# Nanobody recognition of a Bacteriovorax carboxypeptidase regulatory-like domain

The target was the carboxypeptidase regulatory-like domain protein from Bacteriovorax sp. DB6_IX.

Target sequence: MFIALFTTSLLAAPIKGKLYAETKCLKEDTGQLFIAAKSKLIYQIELPPRGSFQVDLPAGEYRVSYIMKNGCSANQTITHKNKAQSMGLKVRK

Starting nanobody (numbered sequentially, not by an antibody scheme): QVQLVESGGGLVQAGGSLRLSCAASGFTGVIIWMAWYRQAPGKEREWVAAITAVGGLTKYADSVKGRFTISRDNAKNTVYLQMNSLKPEDTAVYYCYVISDAEYWGQGTQVTVSA

In silico complex, binder last:
């Protein structure tokens, strides 16, 4: 049986994320969250430093990056499978 | 191969100015944001300024606001730090930092501000 393998779509699955910021980072209200594949910026989302996000993405490797006006930041590379995934980002100076 | 090459450091008297440059090359991933960090002897590396690749949004540490300006030349993949009204406390090795498919650091350029 060979037929359906050519039509297997890369189904998007949710990534749910939570930002965990040090108290010193709370002096600013928001920052910018970026989610990128190797060659392409996919999402840019304004979030508070202890905010949450949910995005739907196909399986692949992604860079999740966050930066605030006060220089507090977080960076993480994740491997996303074709199923729901949770992640946390520790935001610090 | 990814390379970050800083230049423009040197010795300057207090009140003077310097312009640092960081030429980025060899990236196969999208650049997300770029920044300058600095490290003085015996101190932790500290963030100085950042600029986003999309939108050109700039961010500054409180200690340099109003004196330093970060900018980017999109055509050259080069980020700059214009440093005005320099103080002896600005003496440090300044590092270029880029977020793309990974985190990348330059080799650093020495800035020395004499009284």
């Amino acid at each position: 049986m060979f037929i359906a393998l050519f039509t297997t779509s890369l189904l998007a699955a949710p990534i749910k994320g939570k930002l965990y910021a040090e108290t010193k980072c709370l002096k600013e209200d928001t920052g910018q969250l970026f989610i990128a594949a190797k060659s392409k910026l996919i999402y840019q989302i304004e979030l508070p430093p202890r905010g949450s996000f949910q995005v739907d993405l196909p399986a692949g490797e992604y860079r999740v990056s966050y930066i605030m006006k006060n220089g507090c930041s977080a960076n993480q590379t994740i491997t996303h499978k074709n199923k729901a995934q949770s992640m946390g980002l520790k935001v610090r100076k | 191969q990814v390379q970050l090459v800083e230049s423009g450091g040197g010795l300057v008297q207090a009140g003077g100015s310097l312009r640092l440059s960081c030429a980025a090359s060899g990236f196969t991933g999208v650049i997300i944001w770029m920044a300058w960090y600095r490290q003085a002897p015996g101190k932790e590396r500290e963030w100085v300024a950042a600029i986003t690749a999309v939108g050109g949004l700039t961010k500054y540490a409180d200690s340099v606001k109003g004196r330093f300006t970060i900018s980017r030349d999109n055509a050259k993949n080069t980020v700059y730090l214009q440093m005005n009204s320099l103080k002896p406390e600005d003496t440090a090795v300044y590092y270029c930092y880029v977020i793309s498919d990974a985190e990348y650091w330059g080799q650093g350029t020495q800035v020395t501000v004499s009284a």

Every structure and outcome here was computed, and none was measured.

## Round 1: Lysine in place of Trp33

Lysine replaced the binder's Trp33, a CDR1 residue that lay against target Phe34, Ile67 and Ser73 and hydrogen-bonded to Ser65. Predicted affinity decreased sharply, and the starting design remained the running best. No reliable complex emerged, but a flexible, charged chain probably suited this partly nonpolar patch poorly.

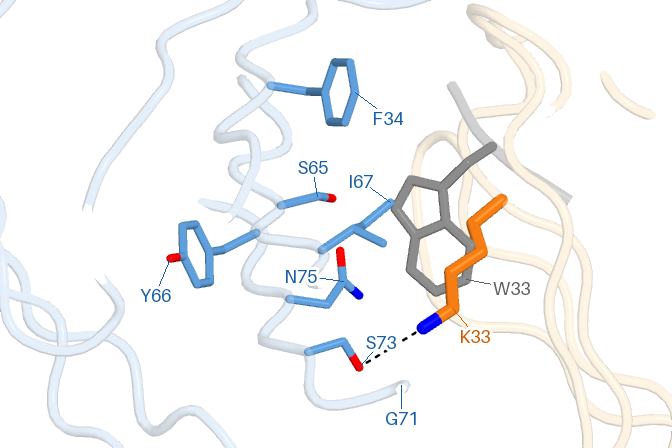
Lysine (new, orange) in place of Trp33 (old, gray), with target residues in blue, including Phe34, Ser65 and Ile67. In every panel, a dashed line is a polar contact in that particular model; the discussion ignores those that don't recur across predictions.

## Round 2: Leucine in place of Trp33

Leucine was tried in place of the same tryptophan. This was also computed to be highly unfavorable and was dropped. Again the binder could not be placed with confidence, suggesting that hydrophobicity alone could not replace a broad aromatic ring.

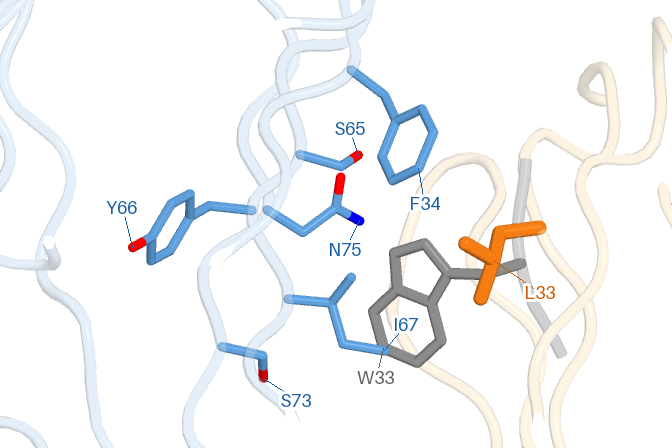
Leucine in place of Trp33, with target Phe34, Ile67 and Ser73.

## Round 3: Tryptophan in place of Gly29, aspartate in place of Ile99

Tryptophan replaced Gly29 in CDR1, which grazed target Lys38, and aspartate replaced Ile99 in CDR3, which rested on target Asn75. The pair was predicted to improve binding greatly and became the running best.

Trp29 spread across target Ala37, Lys38, Glu61, Tyr62 and Arg63. Asp99 formed a salt bridge with target Arg63 and hydrogen bonds with Ser65 and Asn75. Both added burial and charge pairing plausibly helped, though this round could not separate them.

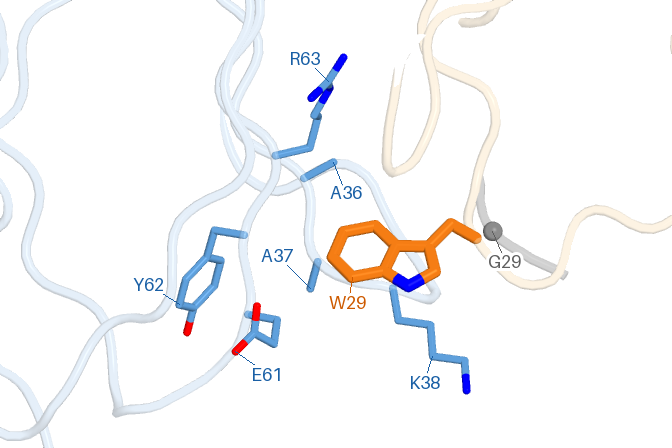
Tryptophan in place of Gly29, with target Lys38, Glu61 and Tyr62.

## Round 4: Aspartate in place of Gly55

Gly55 in CDR2, which had no lasting contact with the target, became aspartate. Predicted affinity was essentially unchanged, so glycine stayed. Asp55 hydrogen-bonded to target Gln44, perhaps only repaying the cost of displacing water.

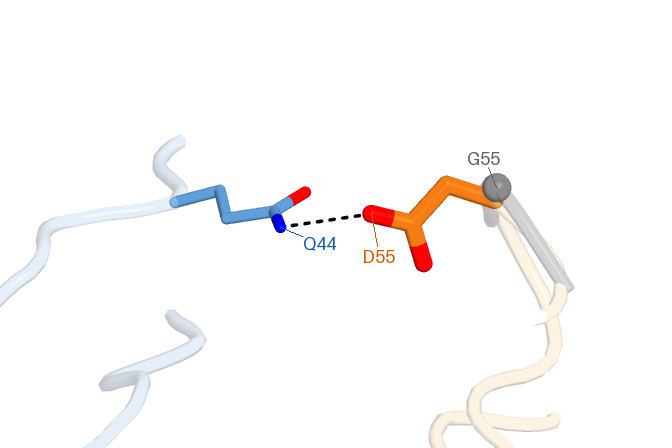
Aspartate in place of Gly55, with target Gln44.

## Round 5: Phenylalanine in place of Ala50

Phenylalanine replaced Ala50 in CDR2, whose methyl group scarcely reached target Ile67. The variant was expected to be a stronger binder and became the running best. The ring met target Ile67 and Met68, probably filling space beside a nonpolar surface.

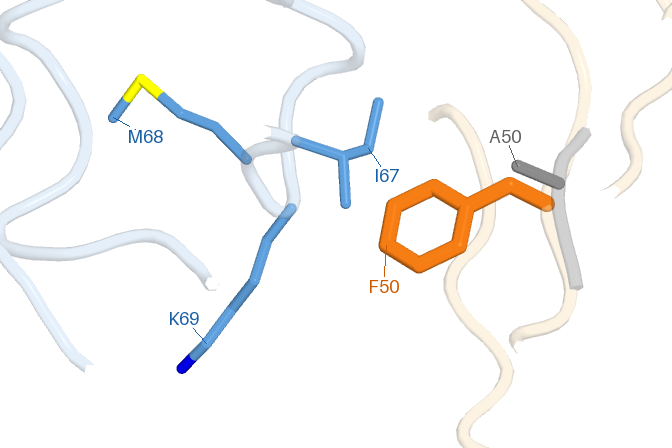
Phenylalanine in place of Ala50, with target Ile67, Met68 and Lys69.

## Round 6: Alanine in place of Phe50, leucine in place of Ala53

Phe50, lying on target Ile67 and Met68, reverted to alanine, while leucine replaced Ala53, a CDR2 residue with no persistent target contact. The result was inferior by the score and was discarded. Ala50 only brushed Ile67 and Leu53 found no partner, so apparently nothing compensated for the missing ring.

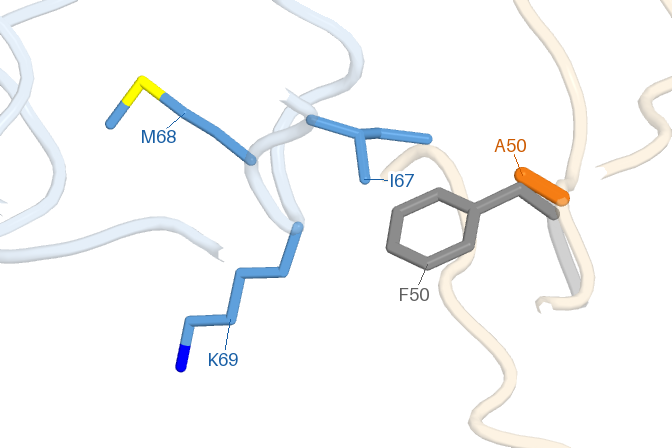
Alanine in place of Phe50, with target Ile67, Met68 and Lys69.

## Round 7: Serine in place of Trp29, phenylalanine in place of Trp33

Serine replaced Trp29, which covered the target patch around Lys38 and Tyr62, and phenylalanine replaced Trp33, which engaged target Ser65, Ile67 and Ser73. Together they were predicted to impair binding severely, and neither was kept.

Ser29 reached only Lys38. Phe33 touched target Phe34 and Ile67 but could not hydrogen-bond to Ser65, and binder Tyr97 lost its bond to target Asn75. Either smaller side chain could have contributed.

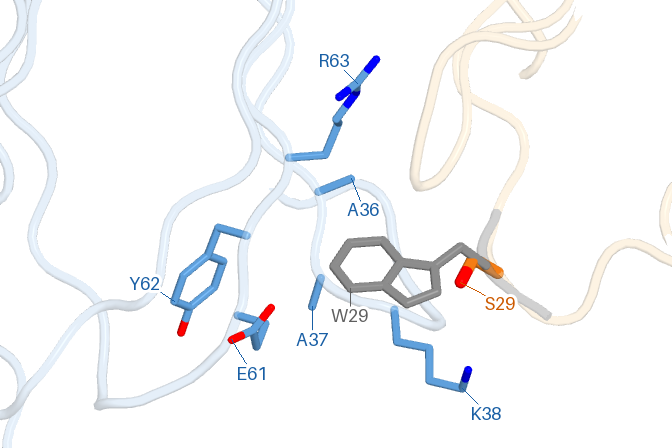
Serine in place of Trp29, with target Lys38, Glu61 and Tyr62.

## Round 8: Tyrosine in place of Val54, glutamate in place of Lys59

In CDR2, tyrosine replaced Val54, which touched target Leu41, and glutamate replaced Lys59, which lay against target Lys69. Predicted affinity increased, and both changes entered the running best.

Each new residue kept its predecessor's partner. Glu59 showed no salt bridge, but it ended a close approach of positive charges. That relief was a plausible cause, although a contribution from Tyr54 could not be excluded.

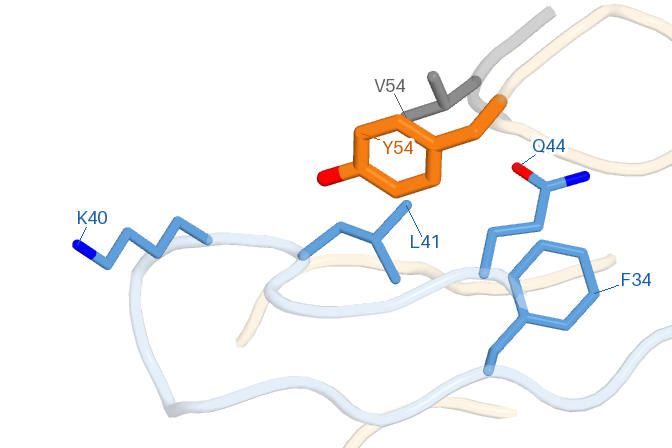
Tyrosine in place of Val54, with target Phe34, Leu41 and Gln44.

## Round 9: Serine in place of Asp99

Serine replaced Asp99, the partner of target Arg63, Ser65 and Asn75. The variant was expected to be a much weaker binder, so aspartate stayed. Ser99 preserved the hydrogen bonds to Ser65 and Asn75 but lost the salt bridge, and binder Glu103 lost its hydrogen bond to Asn75. The negative charge therefore appeared central to aspartate's value.

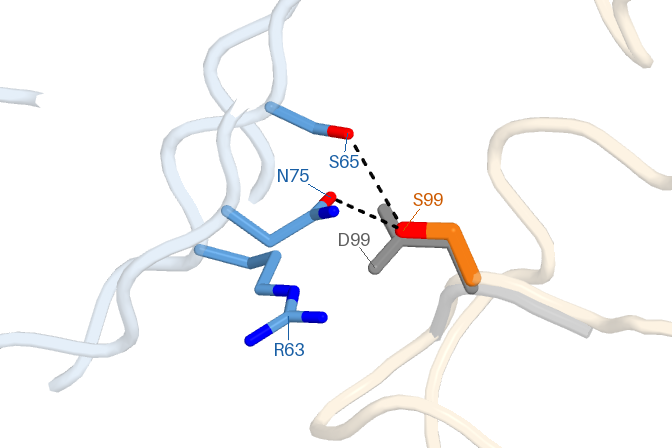
Serine in place of Asp99, with target Arg63, Ser65 and Asn75.

## Round 10: Tryptophan in place of Ile32

Ile32 in CDR1, seated among target Phe34, Ala36, Arg63 and Ser65, became tryptophan. The change was computed to be strongly unfavorable and was rejected.

The indole kept Ala36 but otherwise lay against target Ser39, Lys40 and Leu41. Binder Val30 lost Lys40, Tyr54 lost Leu41, and Trp33 lost its bond to Ser65. The ring was probably too large for isoleucine's niche and displaced its neighbors.

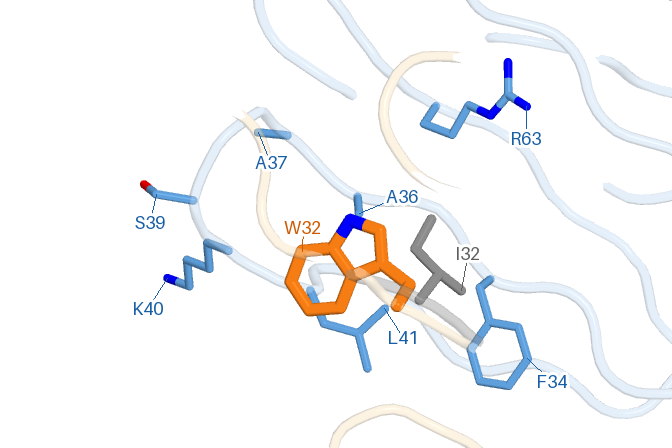
Tryptophan in place of Ile32, with target Phe34, Ala36, Lys40 and Leu41.

## Round 11: Isoleucine in place of Val30

Isoleucine replaced Val30 in CDR1, which touched target Ser39 and Lys40 and shared a main-chain hydrogen bond with Lys38. The designs were comparable by the score, and valine remained. Ile30 kept those interactions and also reached target Ala36 and Leu41, without evident benefit.

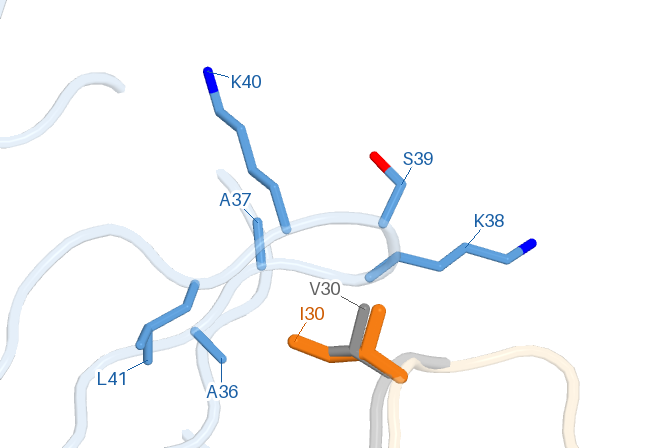
Isoleucine in place of Val30, with target Ala36 through Leu41.

## Round 12: Isoleucine in place of Val30, tyrosine in place of Trp33

The same change at Val30 was combined with tyrosine in place of Trp33, the partner of target Ser65, Ile67 and Ser73. Predicted affinity hardly moved, and the running best stood.

Ile30 behaved as before, while Tyr33 touched only Ile67. Since Ile30 alone had been neutral, tyrosine seemed an adequate substitute, implying that an aromatic ring mattered more here than the bond to Ser65.

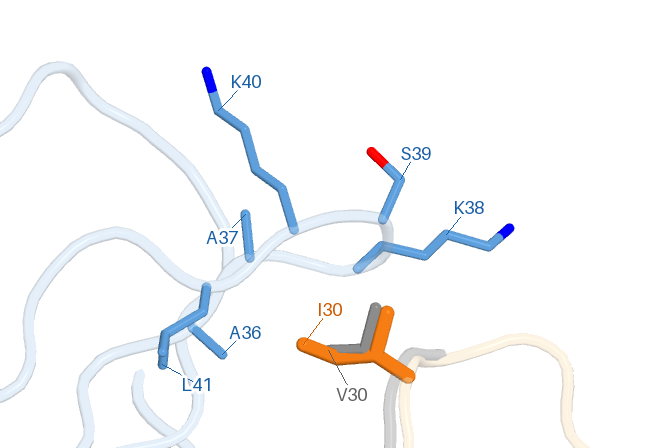
Isoleucine in place of Val30, with target Lys38, Ser39 and Lys40.

## Round 13: Alanine in place of Phe50

Phe50, by now contacting target Ile67, Met68 and Lys69, was changed to alanine on its own. This was predicted to impair binding, so phenylalanine was retained. Only a glancing contact with Ile67 survived, suggesting that loss of the ring was enough to explain round 6.

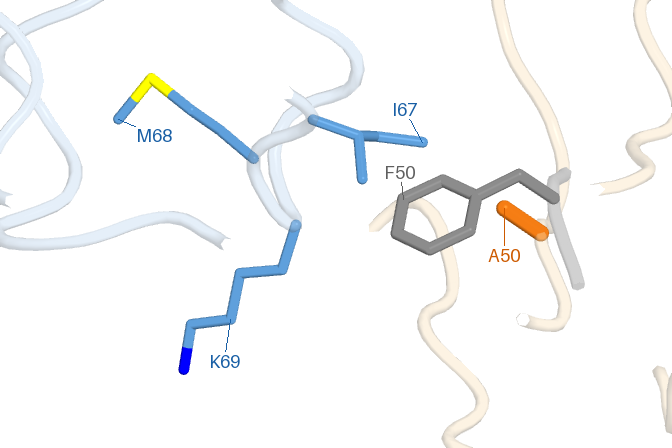
Alanine in place of Phe50, with target Ile67 through Lys69.

## Round 14: Serine in place of Trp29, glycine in place of Ala102

Serine replaced Trp29, which covered target Ala37, Lys38, Glu61 and Tyr62, and glycine replaced Ala102 in CDR3, which skimmed target Arg63 and Thr77. Predicted affinity decreased, and both changes were dropped.

Ser29 retained only Lys38, to which binder Thr28 gained a hydrogen bond, and Gly102 stayed marginal. The lost indole surface was the likelier cause, though it was not isolated.

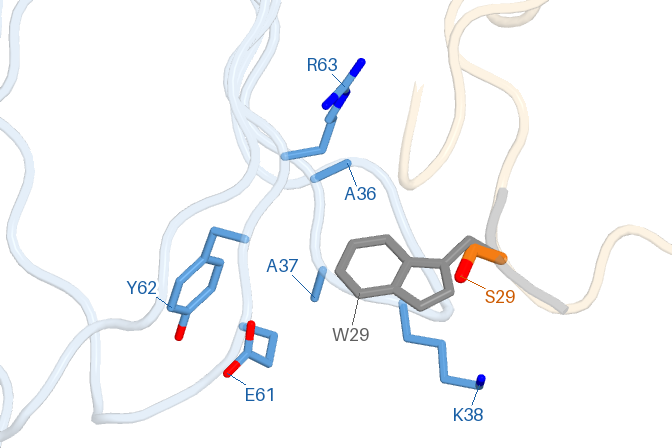
Serine in place of Trp29, with target Ala37, Lys38 and Tyr62.

## Round 15: Glutamate in place of Trp29

Trp29, on that same patch, next became glutamate. The variant was far inferior by the score and was set aside. Glu29 touched only target Lys38 and formed no salt bridge with it. Despite its charged residues, the patch seemed to reward broad coverage by a ring.

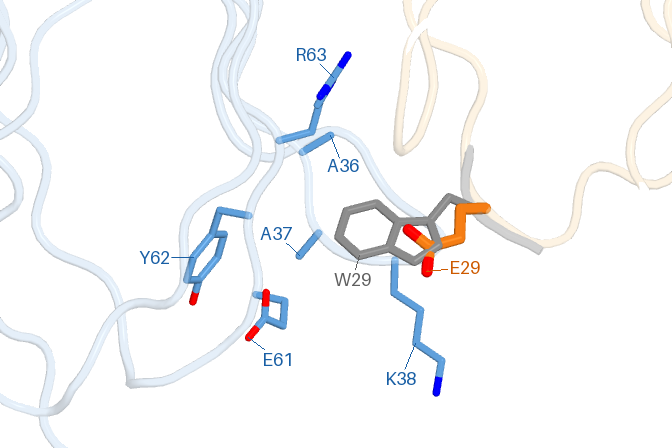
Glutamate in place of Trp29, with target Lys38, Glu61 and Tyr62.

## Round 16: Glutamine in place of Thr28, asparagine in place of Glu103

Glutamine replaced Thr28 in CDR1, at the fringe of target Lys38, and asparagine replaced Glu103 in CDR3, which hydrogen-bonded to target Asn75. The pair was computed to be neutral and was not adopted.

Gln28 remained peripheral. Asn103 hydrogen-bonded to target Arg63 and Asn75, and the backbone of binder Ala102 also bonded to Arg63. The contacts did not explain why these additions brought no gain.

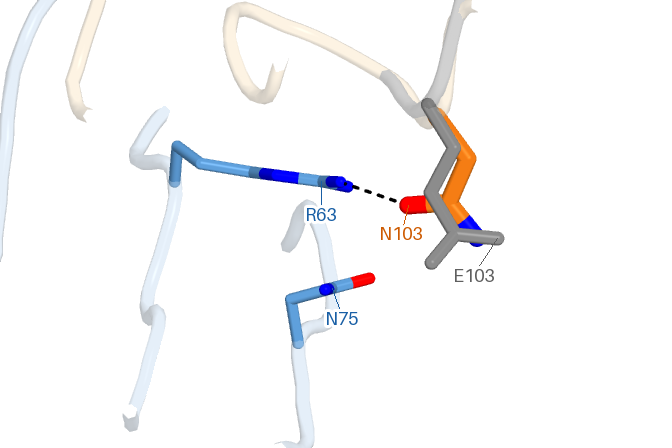
Asparagine in place of Glu103, with target Arg63 and Asn75.

## Round 17: Tyrosine in place of Trp29, tryptophan in place of Ile32

Tyrosine replaced Trp29, beside target Lys38 and Tyr62, and tryptophan replaced Ile32, beside target Phe34 and Ala36. Predicted affinity decreased steeply, leaving the running best unchanged. No dependable binding geometry was found. Trp32 had been damaging alone and might have sufficed, so Tyr29 could not be judged.

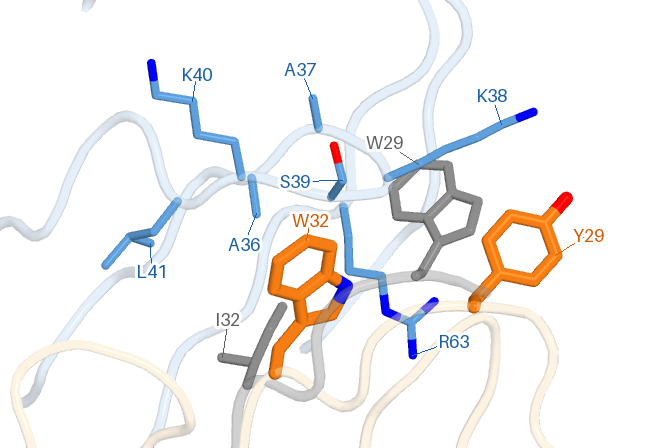
Tryptophan in place of Ile32 and tyrosine in place of Trp29, with target Ala36 through Leu41 and Arg63.

## Round 18: Isoleucine in place of Asp99, leucine in place of Ser100

In CDR3, isoleucine replaced Asp99, which engaged target Arg63, Ser65 and Asn75, and leucine replaced Ser100, whose backbone bonded to Arg63. The design was expected to be a far weaker binder and was rejected.

Leu100 kept the backbone bond. Ile99 lay against Arg63 and Asn75 with no salt bridge or hydrogen bonds, a loss that probably drove the result, in keeping with round 9.

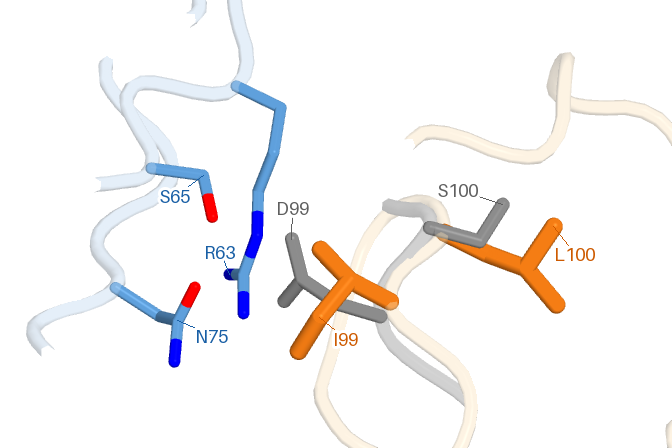
Isoleucine in place of Asp99 and leucine in place of Ser100, with target Arg63, Ser65 and Asn75.

## The resulting design

The overall best was the design from round 8, carrying Trp29, Phe50, Tyr54, Glu59 and Asp99. It was predicted to bind far more strongly than the start, through a confidently modelled interface.

Final sequence: QVQLVESGGGLVQAGGSLRLSCAASGFTWVIIWMAWYRQAPGKEREWVAFITAYGGLTEYADSVKGRFTISRDNAKNTVYLQMNSLKPEDTAVYYCYVDSDAEYWGQGTQVTVSA

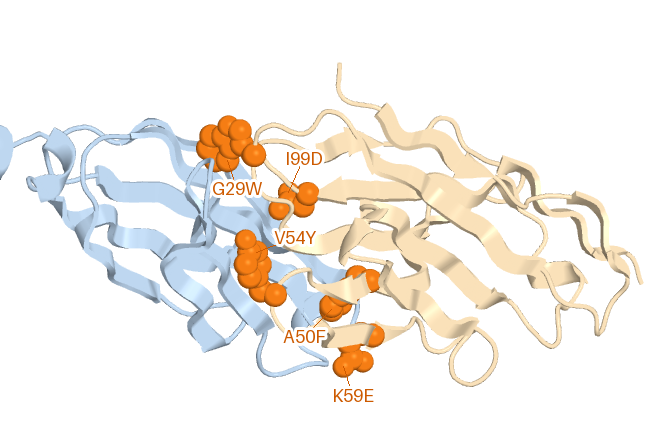
The final complex, with the target pale blue, the binder pale orange and the changed side chains as orange spheres.

## What the predictions favored

The predictions favored a binder with aspartate at 99, paired with target Arg63 and hydrogen-bonded to Ser65 and Asn75, together with well-placed aromatic rings. These were tryptophan at 29 over the target's Lys38 and Tyr62 patch, tryptophan or apparently tyrosine at 33 against target Ile67, and phenylalanine at 50 along target Ile67 to Lys69. Position 32 suited the moderate nonpolar bulk of isoleucine, and position 30 accepted valine or isoleucine. Tyr54 and Glu59 were favored as a pair, possibly because positive charge was best kept away from target Lys69.

Extra contacts from positions 30, 55 and 103 brought no predicted gain. The choices to avoid were uncharged residues at 99, serine or glutamate at 29, lysine or leucine at 33, alanine at 50, and the bulk of tryptophan at 32.